A binder at this site on bacterial acyl carrier protein has two kinds of chemistry to satisfy at once. Aromatic and aliphatic side chains offer a surface to bury, but beside them lie carboxylates, which need polar partners if they are to give up their water.

Target sequence: MTEQEIIEKTNRVFEEAFEIEAERLVPDAHIFSDLGLDSLDIVDLIVALQKSFGVKIRNEEAVRDIRTLADIYRFIATIKQDEAAKQG

Starting nanobody (VHH): QVQLVESGGGLVQAGGSLKVSCAASGRPHSIANTAWFRQAPGKEREFVSGIGLLGSTEYADSVKGRFTISRDNTKNTVSLQMDSLKPEDTAVYYCAASIRPSGPLASESSYSYWGQGTQVTVSS

The two are predicted to dock like this:
Amino acid sequence: MTEQEIIEKTNRVFEEAFEIEAERLVPDAHIFSDLGLDSLDIVDLIVALQKSFGVKIRNEEAVRDIRTLADIYRFIATIKQDEAAKQG
Amino acid sequence: QVQLVESGGGLVQAGGSLKVSCAASGRPHSIANTAWFRQAPGKEREFVSGIGLLGSTEYADSVKGRFTISRDNTKNTVSLQMDSLKPEDTAVYYCAASIRPSGPLASESSYSYWGQGTQVTVSS
């Protein structure tokens, strides 16, 4: 999965599931303060990301250090790298 | 607001090496994609190399194996190491940045922020 595919699919989740305008989806946007998500939204976000990427996300590690949109992109990239390593 | 300043250009003999750097200021953490373009006299500006938010890189065929793009997030700098330089590499080199992480790295239309350029001259 390419960097562009990770970014595009993640942004689509924010646009479609949370109705956030595309121009607000910049790398340093803070999930809570800039994009307006609350703690209940994080559960819905995890579910939507799991569906979009076909992955399982372990809640305790997934949310611990995530603050910005770029943190989410990096987290998904790590999951996809780990899947590739297990298959290779 | 993002400001980009290139440095490191100069005159070098064919076969030599040169490193150009692009320093970002203002809101440097808002930058997703960064690229180098170049324009030789009488020619259209062309893509040289780019680096994406997650570290993917792309190179024009004419520079593959000779040029290396890198990013230092602690200094907010993107650099282009240019080895085995040829006279046809002579150009003004421009740094360009996008705050939008989506889009092709090689397209000029992907980038909203541009530096002033730095001259690289390769003598035979």
């Amino acid at each position: 999965m390419t960097e562009q595919e990770i970014i595009e699919k993640t942004n689509r989740v924010f646009e479609e599931a949370f109705e956030i305008e595309a121009e607000r989806l910049v790398p340093d946007a803070h999930i809570f303060s800039d994009l307006g998500l609350d703690s209940l939204d994080i559960v819905d976000l995890i579910v939507a990301l799991q569906k979009s990427f076909g992955v399982k996300i372990r809640n305790e590690e997934a949310v611990r250090d995530i603050r910005t949109l770029a943190d989410i992109y990096r987290f998904i990239a790590t999951i996809k790298q780990d899947e590739a390593a297990k298959q290779g | 607001q993002v400001q980009l300043v290139e440095s490191g250009g100069g005159l070098v003999q064919a076969g030599g090496s040169l490193k150009v750097s692009c320093a970002a200021s203002g809101r440097p953490h808002s930058i997703a994609n960064t690229a180098w373009f170049r324009q030789a006299p009488g020619k259209e500006r062309e893509f040289v190399s780019g680096i994406g938010l997650l570290g993917s890189t792309e190179y024009a065929d004419s520079v593959k194996g000779r040029f290396t793009i890198s990013r230092d997030n602690t200094k907010n700098t993107v650099s282009l190491q240019m080895d085995s330089l040829k006279p046809e590499d002579t150009a003004v080199y421009y740094c360009a940045a996008s705050i939008r992480p989506s889009g092709p790295l090689a397209s000029e239309s992907s980038y909203s922020y541009w530096g002033q350029g730095t001259q690289v001259t390769v003598s035979s």

All structures and effects on binding here are computed, and none has been tested by experiment. Numbering is sequential along each chain, with no antibody scheme applied.

In the starting model, the binder's CDR2 backbone from Leu53 to Ser56 hydrogen-bonds to target Glu3, while binder Leu53, Leu54 and Pro101 lie against target Tyr73. CDR1 forms a salt bridge from Arg27 to target Asp28, and the CDR3 backbone bonds to target Gln4. Each trial edits the binder and is compared with the reference, the best design so far, initially the starting nanobody.

Trial 1, Ser56Asn, ranks far lower than the reference. This CDR2 serine bonds to target Glu3 through both backbone and side chain, whereas the variant cannot be placed reliably. Asparagine also donates hydrogen bonds, but its longer amide may not fit where the hydroxyl does.

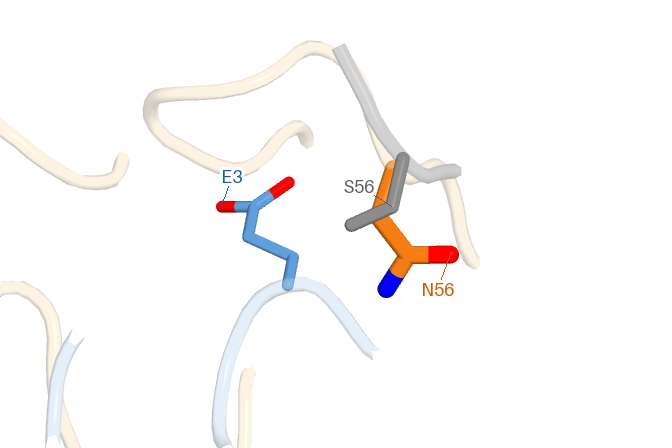
Ser56Asn beside target Glu3, with the old side chain gray, the new one orange and the target blue. These views use one predicted model apiece and draw its polar contacts as dashes; the discussion ignores those that don't recur across predictions.

In trial 2, Ala32Asp is predicted to be strongly deleterious. The CDR1 alanine only grazes target Pro27, and with aspartate the binding mode becomes uncertain. A carboxylate probably finds little compensation beside a nonpolar ring in an already acidic target loop.

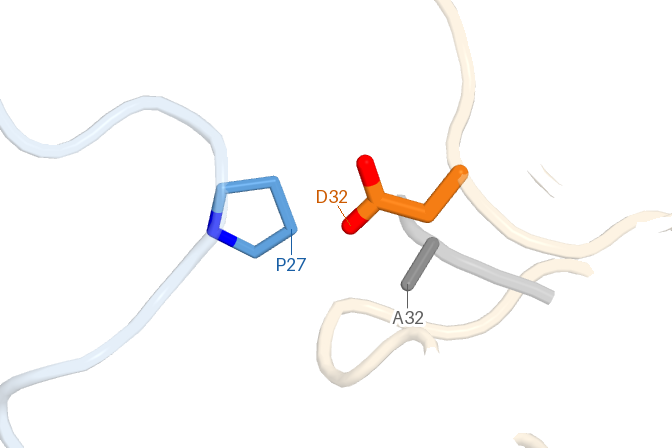
Ala32Asp with target Pro27.

Trial 3 tests Leu54His, a large predicted loss. The CDR2 leucine rests against target Glu3, Tyr73 and Arg74, and no dependable complex emerges with histidine. A flat, polar ring may be a poor substitute for that aliphatic packing.

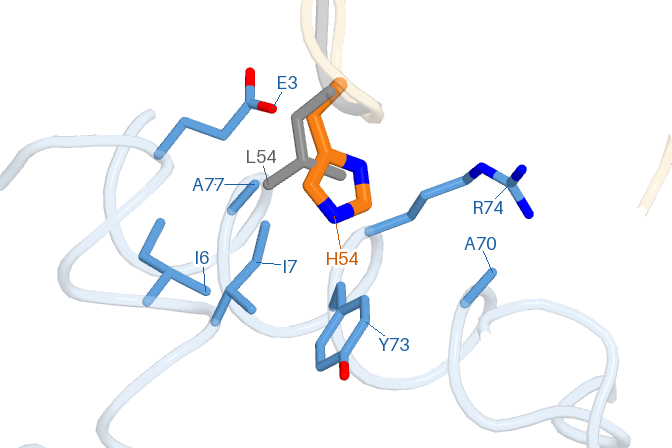
Leu54His overlaid on the reference pose, near target Glu3, Tyr73 and Arg74.

Leu54Ile, in trial 4, is predicted to bind far worse. The model no longer settles on a pose, although the side chain facing target Tyr73 keeps its size and hydrophobicity. Shape therefore seems to matter, since isoleucine branches closer to the backbone that bonds to target Glu3.

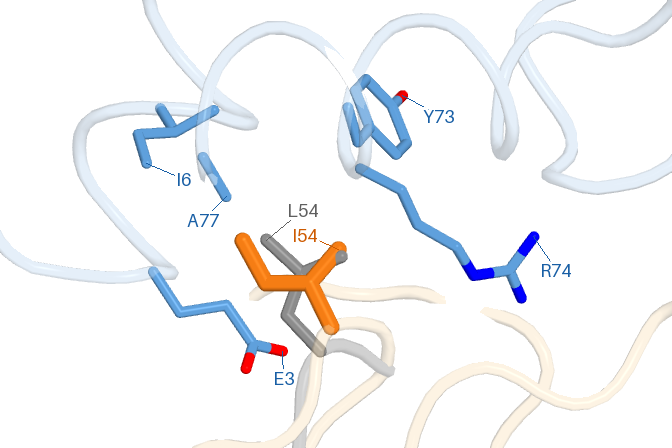
Leu54Ile among target Glu3, Ile6, Tyr73 and Arg74.

With Ser30Tyr + Gly55Lys in trial 5, the modelled interface deteriorates sharply. CDR1 Ser30 skims target Pro27 and Asp28, and CDR2 Gly55 gives a backbone bond to target Glu3. The variant has no well-defined placement. Either larger side chain could crowd its loop, and their effects cannot be separated.

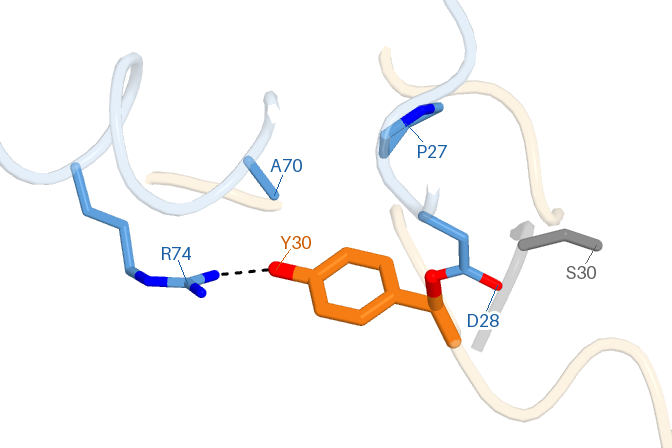
Ser30Tyr with target Pro27, Asp28, Ala70 and Arg74.

Trial 6, Leu54Tyr, ranks far lower. Leucine's packing against target Tyr73 and Arg74 gives way to an unresolved complex. Aromatic stacking is possible in principle, but the phenol is plausibly too bulky here.

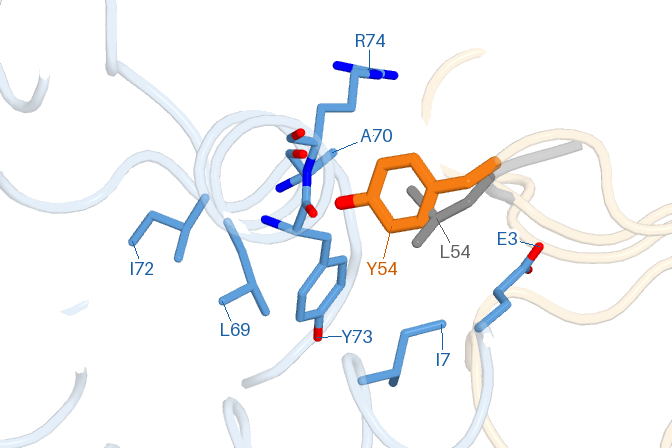
Leu54Tyr overlaid on the reference pose, near target Glu3, Ala70, Tyr73 and Arg74.

Trial 7 combines Ser30Leu + Leu53Lys and brings a large predicted loss. Ser30 is peripheral, but CDR2 Leu53 covers target Pro27 and Tyr73 while its backbone bonds to Glu3. No trustworthy pose remains. Placing a charge against those two rings is a likely cost, though the CDR1 edit may contribute.

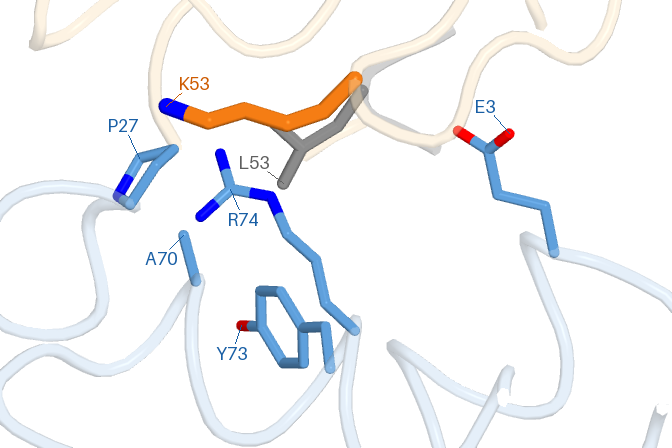
Leu53Lys overlaid on the reference pose, near target Glu3, Pro27 and Tyr73.

Ile99Thr, in trial 8, is predicted to be neutral. Both residues at this CDR3 position just brush target Val26 and Pro27, which may explain why a smaller, more polar side chain is tolerated. Binder Ser102 gains packing against target Glu8 without a clear benefit, and the edit is not kept.

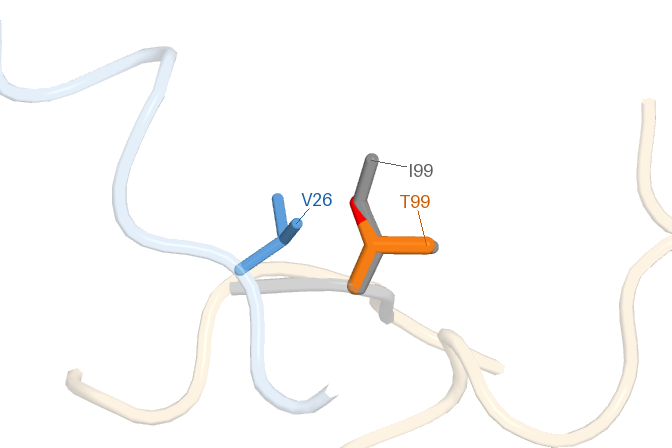
Ile99Thr with target Val26.

In trial 9, Gly55Leu + Arg100Leu is predicted to bind much worse. In the reference, Gly55 bonds to target Glu3 and CDR3 Arg100 leans on target Glu23; the variant's contacts are uncertain. Both pairs that replace Gly55 fare badly, consistent with a turn that needs glycine, but neither isolates it.

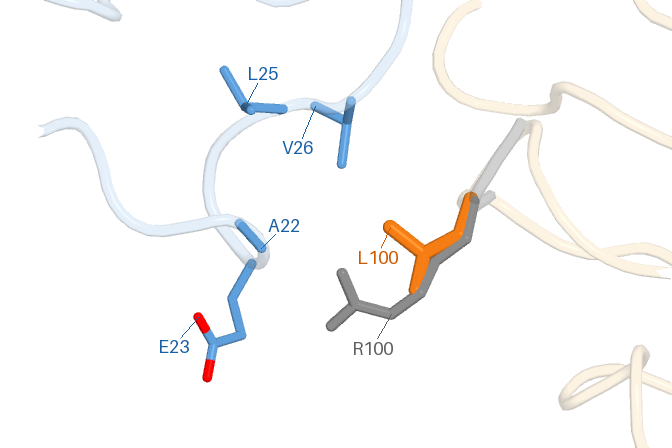
Arg100Leu with target Ala22, Glu23, Leu25 and Val26.

Trial 10 introduces Gly52Tyr and ranks far lower. This CDR2 glycine scarcely reaches target Glu3, and the tyrosine variant finds no convincing pose. A large ring may distort the adjoining stretch of backbone that holds the glutamate.

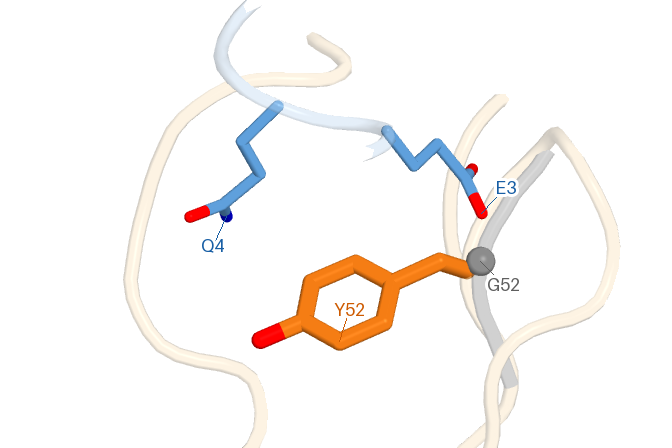
Gly52Tyr with target Glu3 and Gln4.

Leu54Phe, in trial 11, is predicted to be strongly deleterious. No reliable arrangement replaces leucine's contacts with target Glu3, Tyr73 and Arg74. Taken with histidine, isoleucine and tyrosine, this suggests a need for leucine's particular shape, which hydrophobicity alone does not meet.

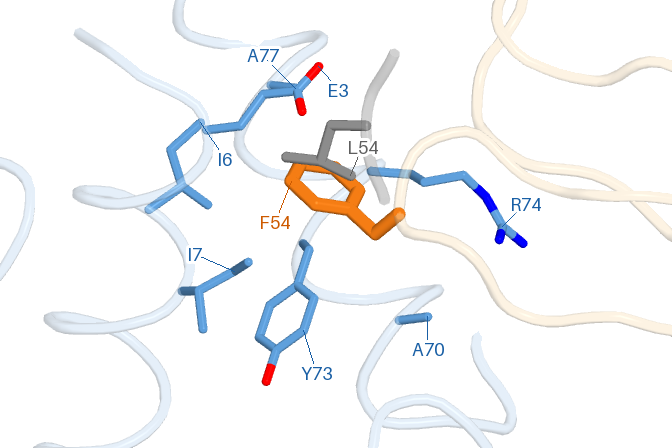
Leu54Phe among target Glu3, Ile6, Ile7, Tyr73 and Arg74.

Trial 12, Ser30Met + Ile31Val, ranks lower, though less severely than the earlier losses. Both original CDR1 residues lightly touch target Pro27, with Ser30 also near target Asp28, and the variant's placement is doubtful. Such faint contacts do not explain the result.

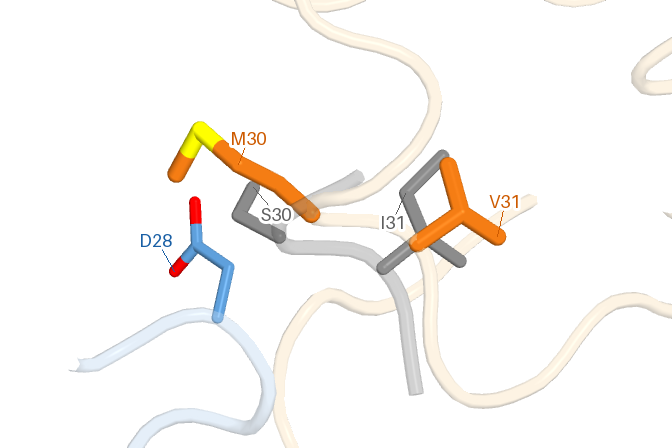
Ser30Met + Ile31Val with target Asp28.

Trial 13, Arg100His + Leu105Lys, ranks higher and becomes the reference. In CDR3, histidine touches target Glu23 more lightly than arginine does, while Lys105 hydrogen-bonds to target Gln4 where leucine has no steady contact. The backbone bonds from binder Pro101 and Gly103 to that glutamine disappear. Lysine's long reach and amino group may suit this polar edge, but neither edit can be credited alone.

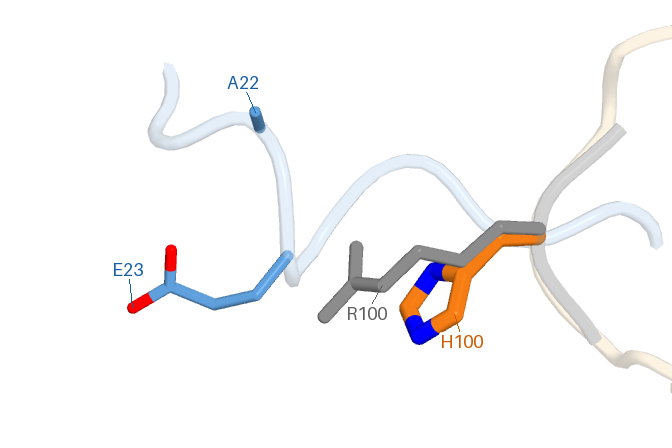
Arg100His with target Ala22 and Glu23.

Trial 14 applies Gly52Tyr to this reference, and the modelled interface deteriorates greatly. Tyrosine makes no more of target Glu3 than glycine does, while binder Leu54 loses its packing against target Ile6 and Arg74. The added bulk appears to disturb the nearby leucine and offer nothing in return.

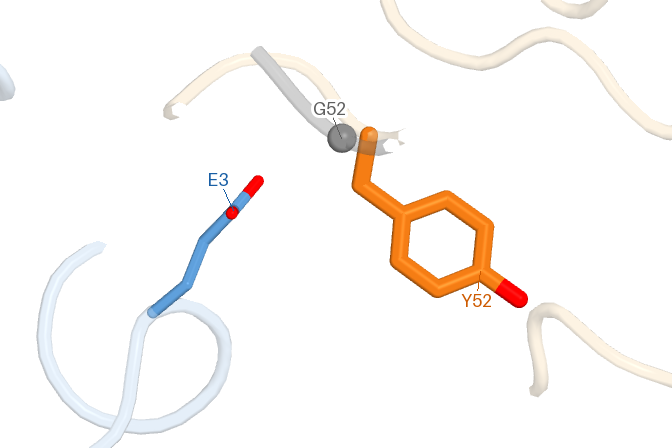
Gly52Tyr with target Glu3.

In trial 15, Arg27His + Ile99Asp gives a large predicted loss. Arg27 pairs with target Asp28, and in this reference Ile99 sits against target Val26; the variant cannot be positioned with confidence. A shorter, mostly neutral histidine would weaken the salt bridge, and aspartate would put charge beside a nonpolar side chain. Either could be responsible.

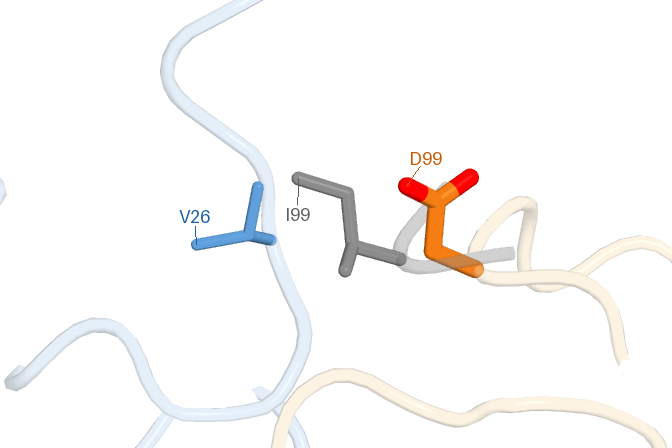
Ile99Asp with target Val26.

His100Ser, in trial 16, is predicted to bind far worse. Histidine's marginal contact with target Glu23 does not explain why serine leaves the pose undetermined. Since arginine and histidine both support a complex, a larger side chain may help shape CDR3.

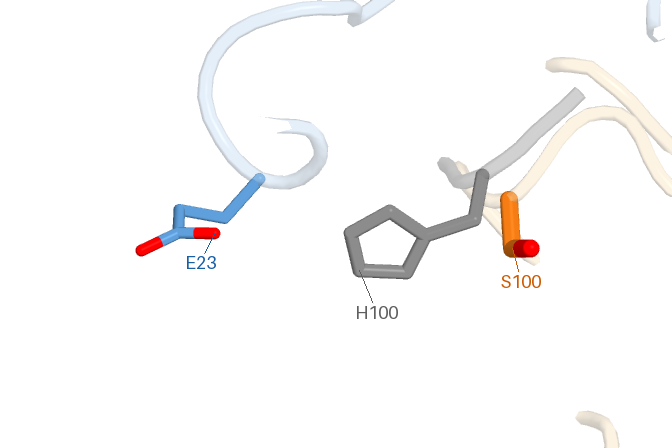
His100Ser with target Glu23.

Trial 17, His29Ser, is predicted to be beneficial and is carried forward. The CDR1 histidine only skirts target Pro27 and Asp28, whereas serine fits against Asp28 and hydrogen-bonds to it. A small hydroxyl can probably approach the carboxylate more easily than an imidazole ring can.

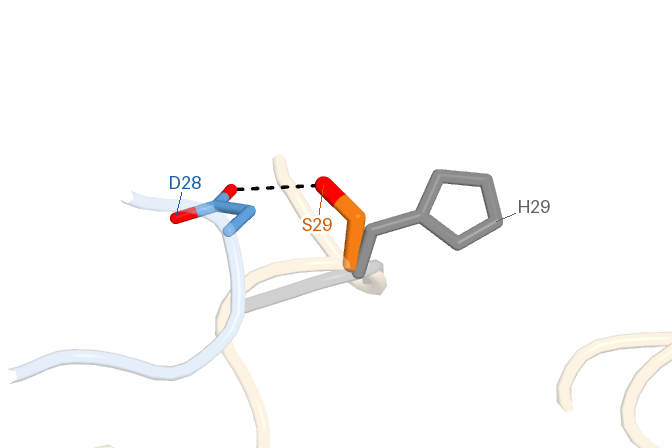
His29Ser with target Asp28.

The best design overall carries His29Ser + Arg100His + Leu105Lys. It ranks far higher than the start, and its interface is predicted with confidence.

Final sequence: QVQLVESGGGLVQAGGSLKVSCAASGRPSSIANTAWFRQAPGKEREFVSGIGLLGSTEYADSVKGRFTISRDNTKNTVSLQMDSLKPEDTAVYYCAASIHPSGPKASESSYSYWGQGTQVTVSS

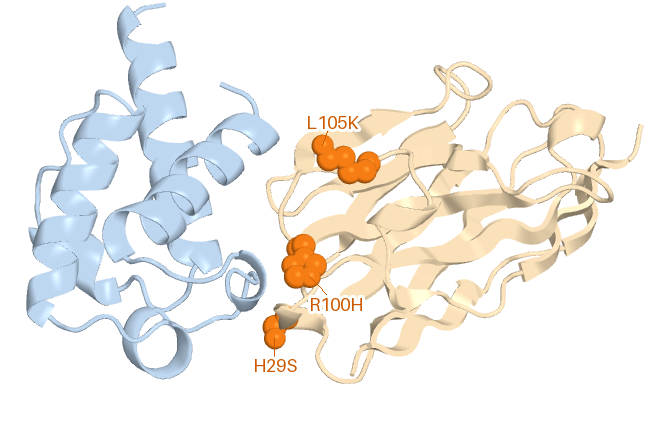
The final complex, with the target pale blue, the binder pale orange and the side chains changed from the start as orange spheres.

The predictions favor a binder that holds target Glu3 with the CDR2 backbone from positions 53 to 56 and the Ser56 hydroxyl, and covers target Tyr73 with nonpolar Leu53, Leu54 and Pro101. At target Asp28 they favor a salt bridge from binder Arg27 and a small hydrogen-bond donor at position 29, joined by the Ser30 backbone, with a small Ala32 against target Pro27. In CDR3, His100 and Lys105 are favored as a pair, although the lysine's bond to target Gln4 is not among the final model's main contacts.

On the binder, the predictions disfavor rings or beta branching at 54, bulk at 52, asparagine at 56, negative charge at 32 and serine at 100. Replacing Arg27, Ser30, Leu53 or Gly55, or putting aspartate at 99, also looks risky, though that evidence comes only from paired edits.